User: A proline sits beside a lysine in a loop of 5-carboxymethyl-2-hydroxymuconate isomerase from Rhodobacterales. My 83-residue minibinder faces that loop.

Target: MPHADLKYSPDLSFDPQAMFTAIEQTILAHDSGSGDCKCRSYPAEASNHTHLLIEISMLTKPHRDEAFTRTLRDAIAAAVKHHLTQSCYISLAITYSDAMYLTDRHDVG

Starting binder: SRAEEIKSQILQVMQKMENLQDELGEVRRDFASGAISQAEYEKRRDRLNFKLDRLDQEEVALYEELARELGEPIQALWAFLHA

Predicted starting complex, target first:
């Protein structure tokens, strides 16, 4: 279920597929039952800082408490920094979805 | 009790998910060893991932139901689930 949105300033350059792999593998290493992470990146049209904002969403589960979240947050931030060659601000947010979250598959013949 | 019934349903969902994760592990190993084609791997992986996603949704709904039954936040259910 996890989703990762990478929103970044237009002056920041990185390999998005390497970044996605790093994020997915870090989540799986901390929560093997999470499944694949759906990642996407969004270059900003304009910005006032050199920055990367990473927004992670996951389903609420009892083991995904504050301690788990702090550990995962720090691990993702560390893994992501290995793929950044420019000085920048980094912001990372982990949020949790409830049972109103829908996953489905739309098949076209 | 109703709380124990919900806990039983959660444990059943968790067991089904564990079995599907084991199957996914087997599919990954079969692909890595060359025993199945990439097309067969993708077909089996996608089927298993979809089943896991549906069970994941059911699990979260049951956690919310249990939290309401006990008057606790989801993060506080850990002790009851392991009692």
């Amino acid at each position: 279920m996890p989703h990762a949105d990478l929103k970044y300033s237009p002056d920041l350059s990185f390999d998005p597929q390497a970044m996605f792999t790093a994020i997915e593998q870090t989540i799986l290493a901390h929560d093997s039952g999470s499944g694949d992470c759906k990642c996407r990146s969004y270059p900003a049209e304009a910005s006032n800082h050199t920055h990367l904002l990473i927004e992670i969403s996951m389903l609420t589960k009892p083991h995904r408490d504050e301690a788990f979240t702090r550990t995962l947050r720090d691990a993702i931030a560390a893994a992501v920094k290995h793929h950044l060659t420019q000085s920048c601000y980094i912001s990372l947010a982990i949020t949790y979805s409830d049972a109103m979250y829908l996953t489905d598959r739309h098949d076209v013949g | 009790s109703r709380a124990e019934e919900i806990k039983s349903q959660i444990l059943q969902v968790m067991q089904k998910m564990e079995n599907l994760q084991d199957e996914l592990g087997e599919v990954r190993r079969d692909f890595a060893s060359g025993a199945i084609s990439q097309a067969e791997y993708e077909k089996r992986r996608d089927r298993l991932n979809f089943k896991l996603d549906r069970l994941d949704q059911e699990e979260v709904a049951l956690y919310e139901e249990l939290a309401r039954e006990l008057g606790e936040p989801i993060q506080a259910l850990w002790a009851f689930l392991h009692a």

How should I read the comparisons?

Expert: Every structure and binding verdict here comes from computation, with no experimental measurement behind it. Each round of binder substitutions is compared with the working design, the best so far.

User: What does F50N/R54T/E64K/Q75E do?

Expert: It ranks lower and has no reliable pose. The binder's Phe50 originally rests against target Asp104 and Arg105, and its Glu64 hydrogen-bonds to the backbone of target Ala99. Losing either could matter, but the substitutions cannot be separated.

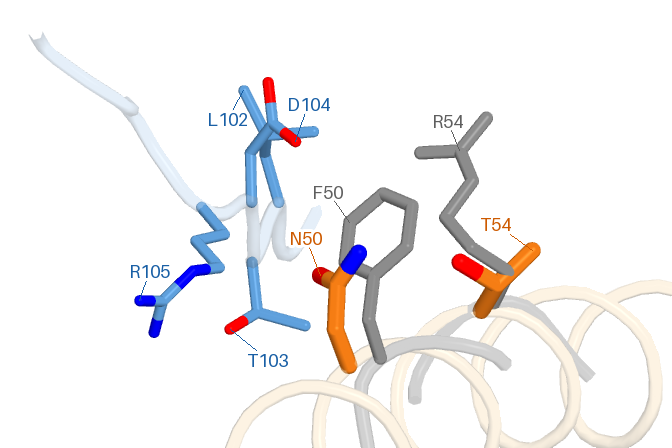
F50N and R54T near target Leu102 to Arg105, with old side chains gray, new ones orange and target residues blue. Only one of the repeated predictions is pictured each time, with dashes for its possible hydrogen bonds; only those that persist from model to model count as bonds in the text.

User: And D56Y alone?

Expert: The modelled interface deteriorates, and the binder's placement becomes uncertain. Its Asp56 lies against target Leu59 and forms a salt bridge with target Lys61. Tyrosine removes that charge and adds bulk, and either may be responsible.

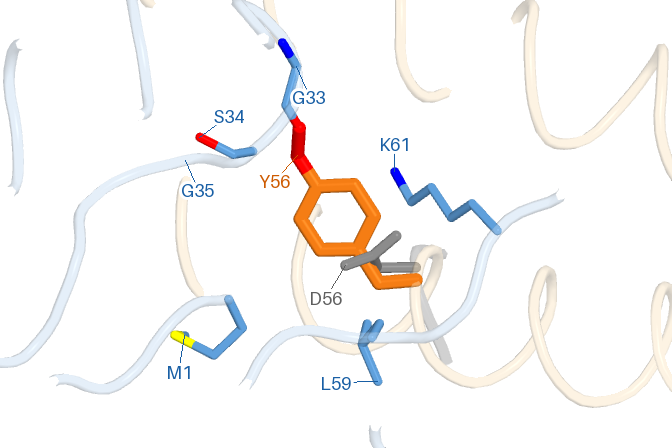
D56Y with target Met1, Gly33 to Gly35, Leu59 and Lys61.

User: How about R28H/R54W/Q57M/E59K?

Expert: This is predicted to bind more weakly, without a dependable pose. Binder Gln57 gives up its hydrogen bond to the target's Tyr101 backbone, and Glu59, another partner of target Lys61, turns positive. Repulsion is plausible, though untested alone.

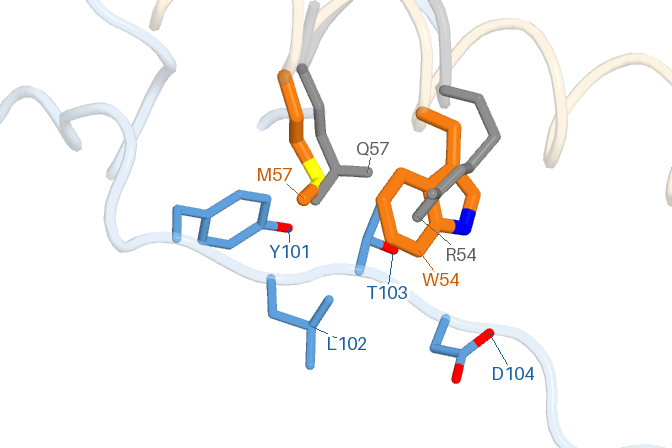
Q57M and R54W near target Tyr101 to Asp104.

User: What about Y63A/E64K/I74T/Q75E?

Expert: It ranks far lower, and no convincing complex emerges. The binder's Tyr63 and Ile74 both cover target Lys61 and Pro62. Shrinking them probably strips nonpolar surface from that loop, although the charge changes may contribute.

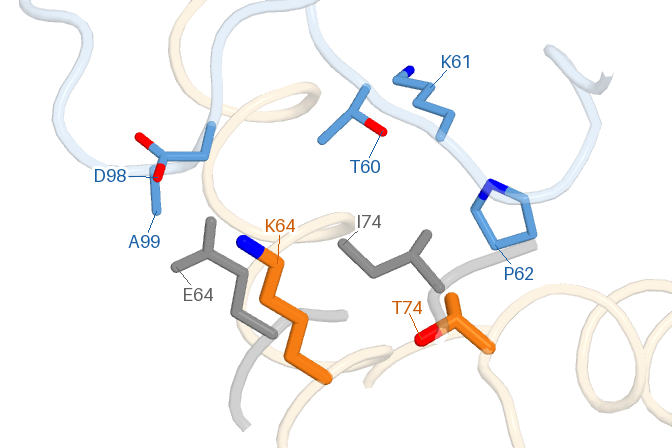
E64K and I74T with target Thr60 to Pro62, Asp98 and Ala99.

User: What happens with N49R?

Expert: The ranking is essentially unchanged. Asparagine only grazes target Asp36, while the longer, positive arginine forms a salt bridge with it. The contacts don't explain why this brings no gain, and the starting binder remains the working design.

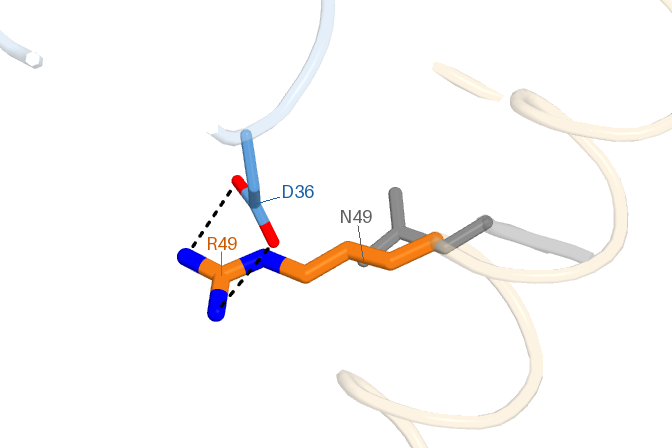
N49R beside target Asp36.

User: And N49H/E59I/I74F/Q75F?

Expert: A large reduction in affinity is expected, and the pose is unresolved. The binder loses Glu59's salt bridge, while rings replace Ile74, on target Thr60 to Pro62, and Gln75, on target Asp65. They may crowd the loop.

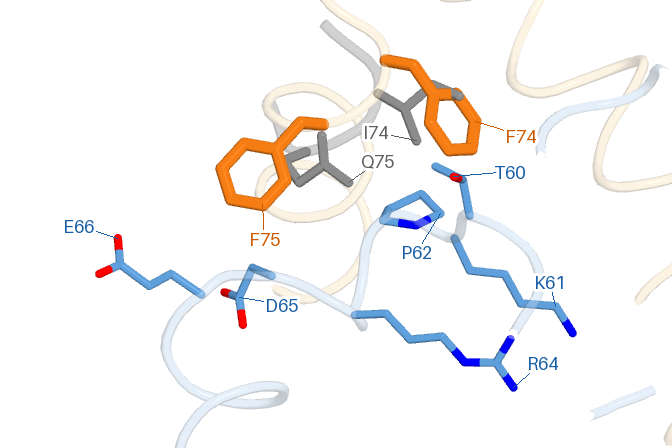
I74F and Q75F, overlaid on the earlier pose, with target Thr60 to Pro62 and Arg64 to Glu66.

User: How does F50Y/E59Y/A61W fare?

Expert: It is inferior by the score, with no trustworthy pose. Binder Phe50 gains a hydroxyl, Glu59 loses its charge, and tryptophan replaces an alanine that just brushes target Ala99. Added bulk is one possible cause.

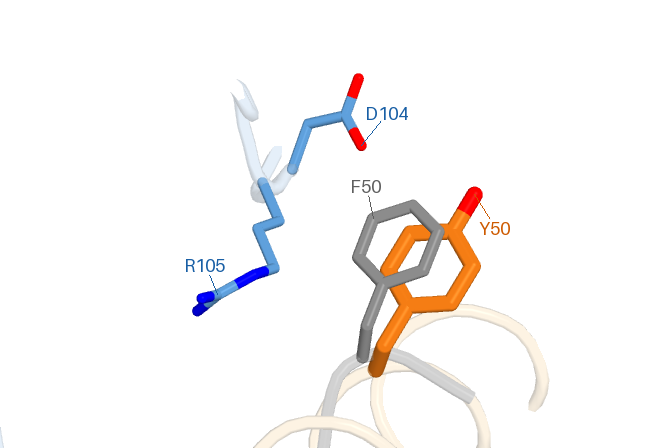
F50Y beside target Asp104 and Arg105.

User: What of D53G/R54K/E59D/V60I?

Expert: It ranks about level. In the binder, Gly53 nearly lets go of target Thr103, Lys54 and Asp59 make no lasting contact, and Ile60 trades target Leu59 for Thr60. Glu59's salt bridge therefore seems dispensable here, unless new contacts, such as binder Gln21's hydrogen bond to target Gly33, compensate.

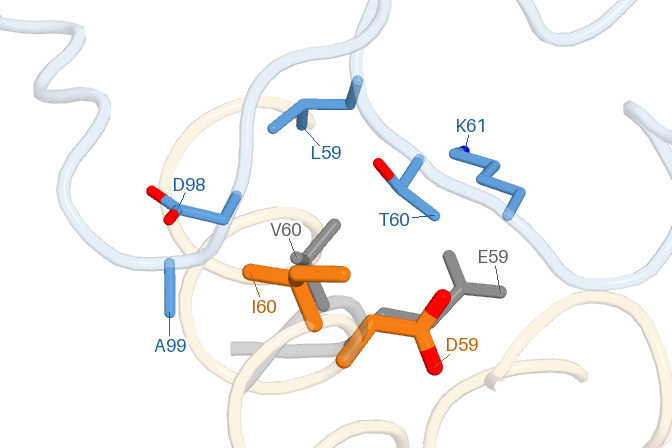
V60I and E59D with target Leu59 to Lys61, Asp98 and Ala99.

User: And I74L?

Expert: The modelled interface holds steady. Of target Thr60, Lys61 and Pro62, leucine keeps only Lys61, while binder Trp78 gains target His63. Either aliphatic shape appears acceptable, and the working design keeps isoleucine.

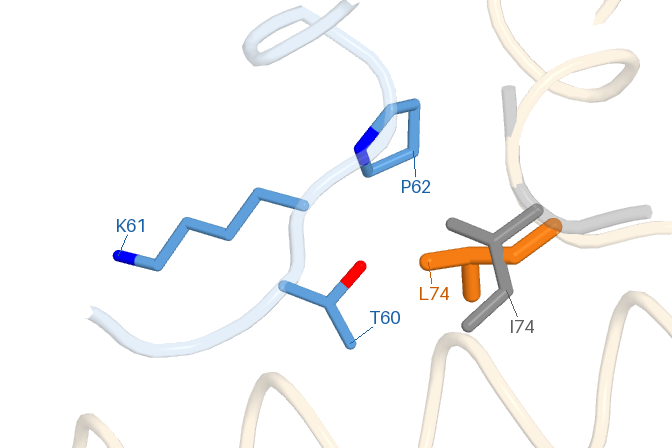
I74L with target Thr60, Lys61 and Pro62.

User: What does D56W/E59N/Y63Q give?

Expert: The modelled interface deteriorates sharply, leaving no credible pose. The acids that pair with target Lys61 disappear, along with the ring covering it and Pro62. That lysine probably loses too much support at once.

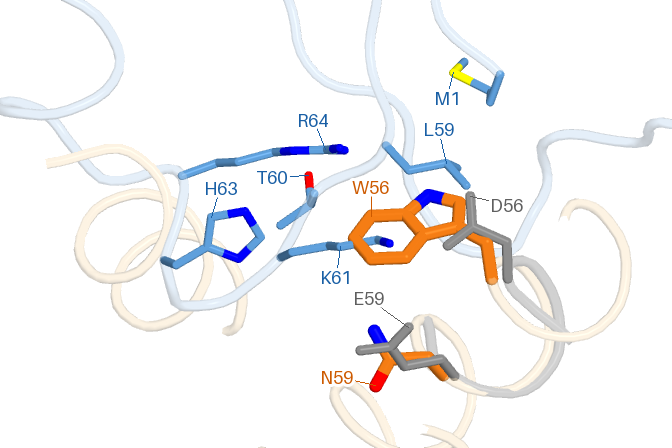
D56W and E59N, overlaid on the earlier pose, with target Met1, Leu59 to Lys61, His63 and Arg64.

User: What about D56E?

Expert: This is predicted to bind more tightly and becomes the working design. Glutamate keeps the Lys61 salt bridge and Leu59 contact on the target, and now also lies against the lysine itself. Its extra methylene seems to give useful reach while preserving the charge. Binder Leu77 and Trp78 also gain target Pro62 and His63, respectively.

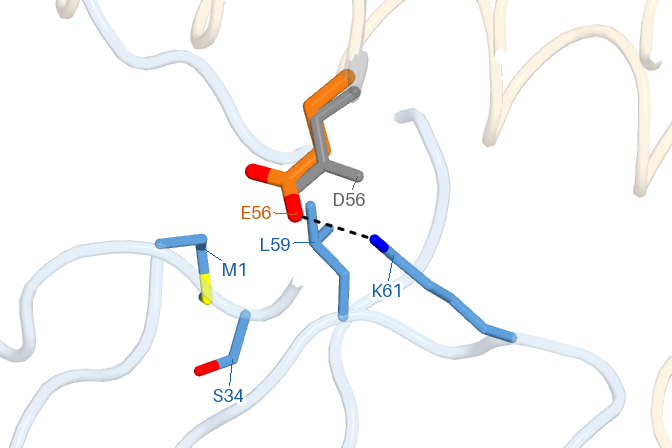
D56E with target Met1, Ser34, Leu59 and Lys61.

User: And D46Q?

Expert: Predicted affinity hardly moves, so it is not kept. Aspartate only skims target Arg105, and glutamine has no stable partner, suggesting a peripheral position. Meanwhile, target Asp36 exchanges binder Arg28 for Arg45.

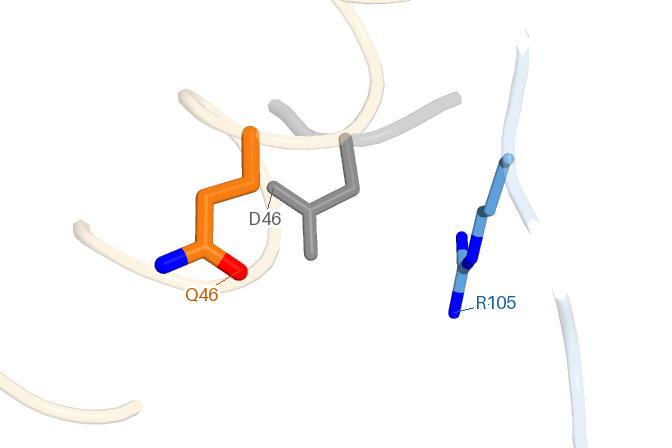
D46Q near target Arg105.

User: How does D46S/D53G/E56D compare?

Expert: It ranks lower. Binder Ser46 and Gly53 make only glancing contact. Asp56 retains the salt bridge and hydrogen-bonds to the target's Met1 backbone, but no longer lies along target Lys61. That fits a preference for glutamate, though the other substitutions may share responsibility.

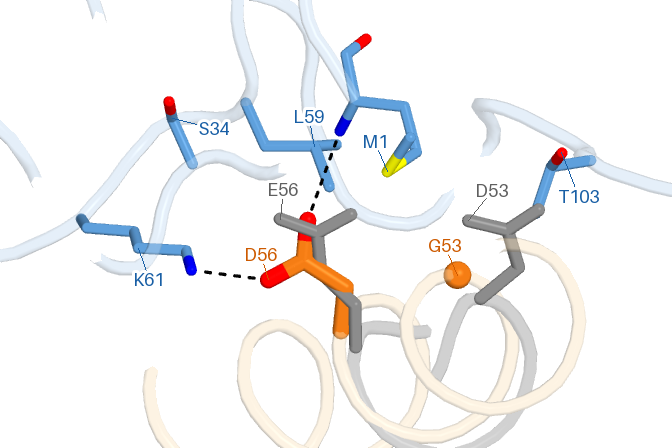
E56D and D53G with target Met1, Ser34, Leu59, Lys61 and Thr103.

User: And E56A by itself?

Expert: It is expected to reduce affinity. Alanine loses target Lys61 and scarcely reaches Leu59. Since small and aromatic neutral residues both fare poorly here, the position apparently needs an acid, preferably the longer one.

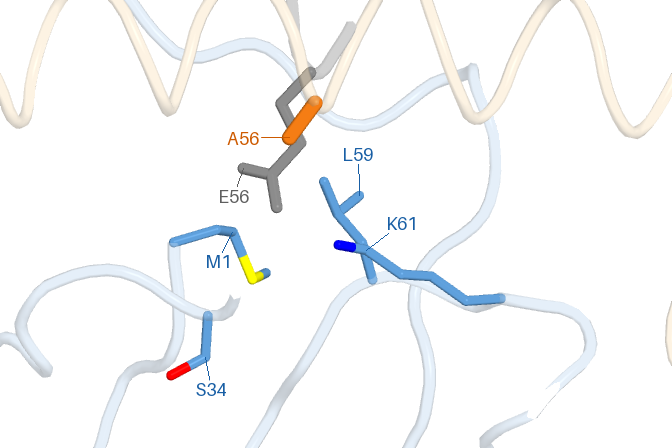
E56A with target Met1, Ser34, Leu59 and Lys61.

User: What about Q21E/F50T/Y63F/I74Q?

Expert: It is far inferior by the score and cannot be placed reliably. The binder loses Phe50's ring near target Arg105 and Tyr63's hydroxyl, while polar glutamine replaces Ile74 against the Pro62 loop. Reduced nonpolar contact is a reasonable guess.

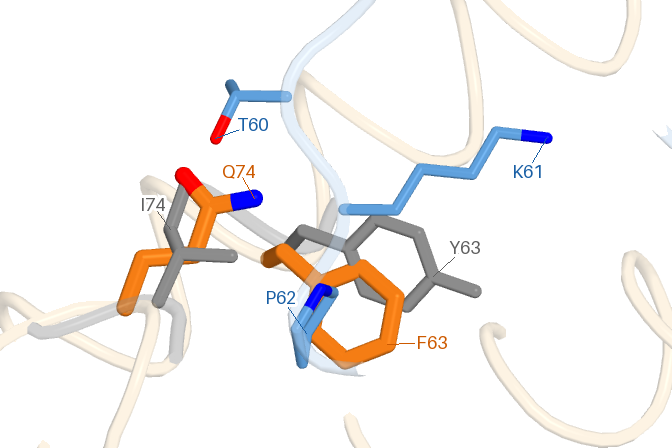
I74Q and Y63F with target Thr60, Lys61 and Pro62.

User: What does E64N do?

Expert: The modelled interface deteriorates. Binder Glu64 sits near the like-charged target Asp98, so neutralizing it might seem helpful. However, the shorter asparagine loses the backbone hydrogen bond to target Ala99 and hardly touches that residue. Reach may matter more than the repulsion.

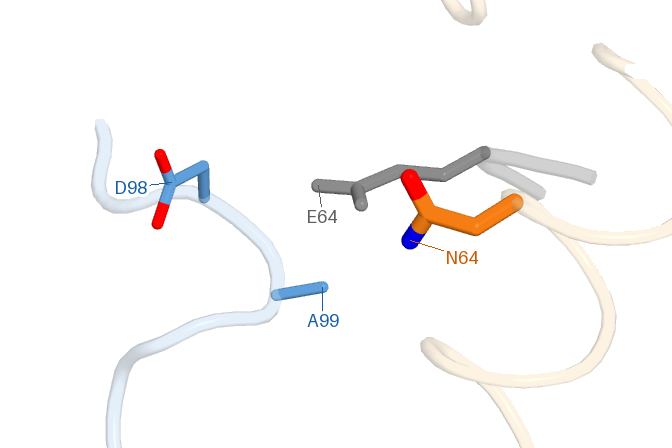
E64N with target Asp98 and Ala99.

User: And N49R/Q57M/W78Y?

Expert: This ranks far higher and becomes the working design. Binder Arg49 forms salt bridges with target Glu24 and Asp36. Met57 gives up glutamine's backbone hydrogen bond, by now to target Thr103, and lays its nonpolar chain against Tyr101 and Thr103. Tyr78 keeps target His63 and adds Pro62.

Elsewhere, binder Gln21 engages target Leu28 and Ser34, Arg28 switches to target Glu24, and Glu64 loses its hydrogen bond. N49R alone is neutral on the starting binder, and Q57M also appears in a lower-ranked set, so the credit stays with the combination.

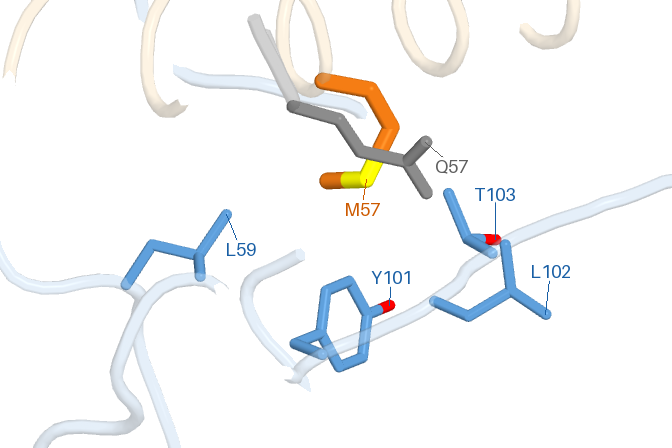
Q57M with target Leu59 and Tyr101 to Thr103.

User: How about Q38R/L70M/Q75L/H82F?

Expert: The modelled interface improves, and all four substitutions carry forward. Binder Leu75 settles on target Pro62, which glutamine only grazes, and Phe82 brushes it too. Positions 38 and 70 have no persistent target contact before or after. More nonpolar cover for the proline is a plausible explanation, though no substitution is isolated.

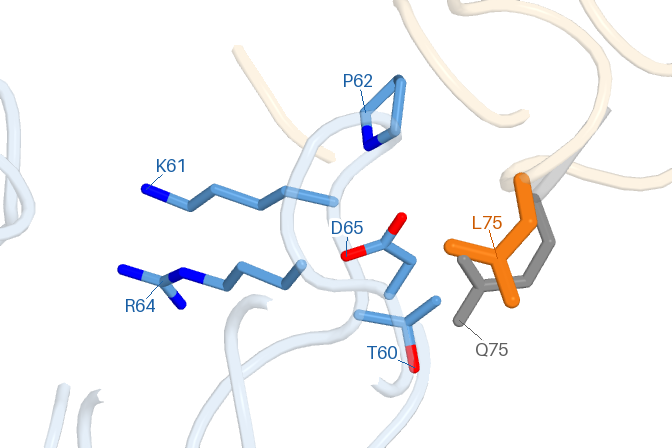
Q75L with target Thr60 to Pro62, Arg64 and Asp65.

User: And L77F?

Expert: It is predicted to bind much more weakly, and the pose becomes unreliable. Binder Leu77 rests on target Pro62, among several other binder side chains. Phenylalanine is also hydrophobic, so its larger, rigid ring probably fits poorly there.

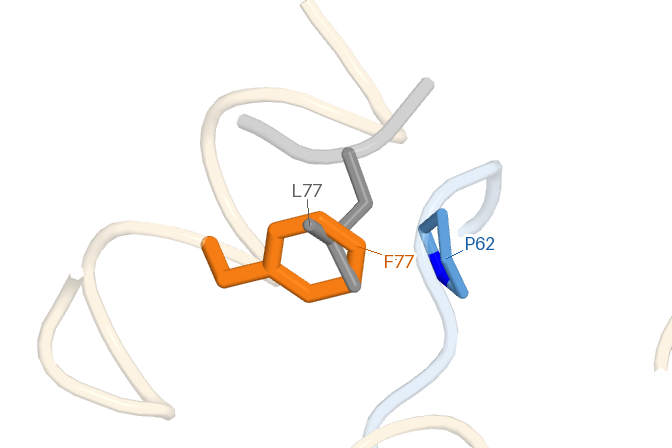
L77F, overlaid on the earlier pose, beside target Pro62.

User: Which design is best overall, and what does this target want?

Expert: The best carries Q38R/N49R/D56E/Q57M/L70M/Q75L/W78Y/H82F. It ranks far above the start, with a confidently predicted interface.

Final binder: SRAEEIKSQILQVMQKMENLQDELGEVRRDFASGAISRAEYEKRRDRLRFKLDRLEMEEVALYEELAREMGEPILALYAFLFA

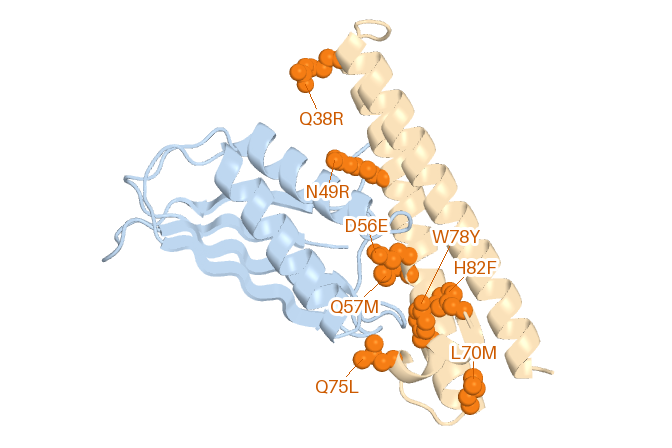
The whole final complex, with the target pale blue, the binder pale orange and side chains differing from the start as orange spheres.

The predictions favor an acid at binder position 56, ideally glutamate, to pair with and lie along target Lys61, with binder Glu59 as a seemingly less essential partner. Around target Pro62 they favor closely fitted nonpolar surface, supplied by the binder's Tyr63, Ile74, Leu75, Leu77, Tyr78 and Leu81. Glutamate at binder position 64 suits target Ala99.

On evidence from combinations, they also favor binder Arg49 near target Asp36, Met57 against target Tyr101 and Thr103, and keeping Phe50 against target Arg105.

Single substitutions argue against alanine or tyrosine at binder position 56, asparagine at 64 and phenylalanine at 77. Polar or aromatic residues at 74, and small or polar replacements for Tyr63, also look unfavorable, although they appear only alongside other changes.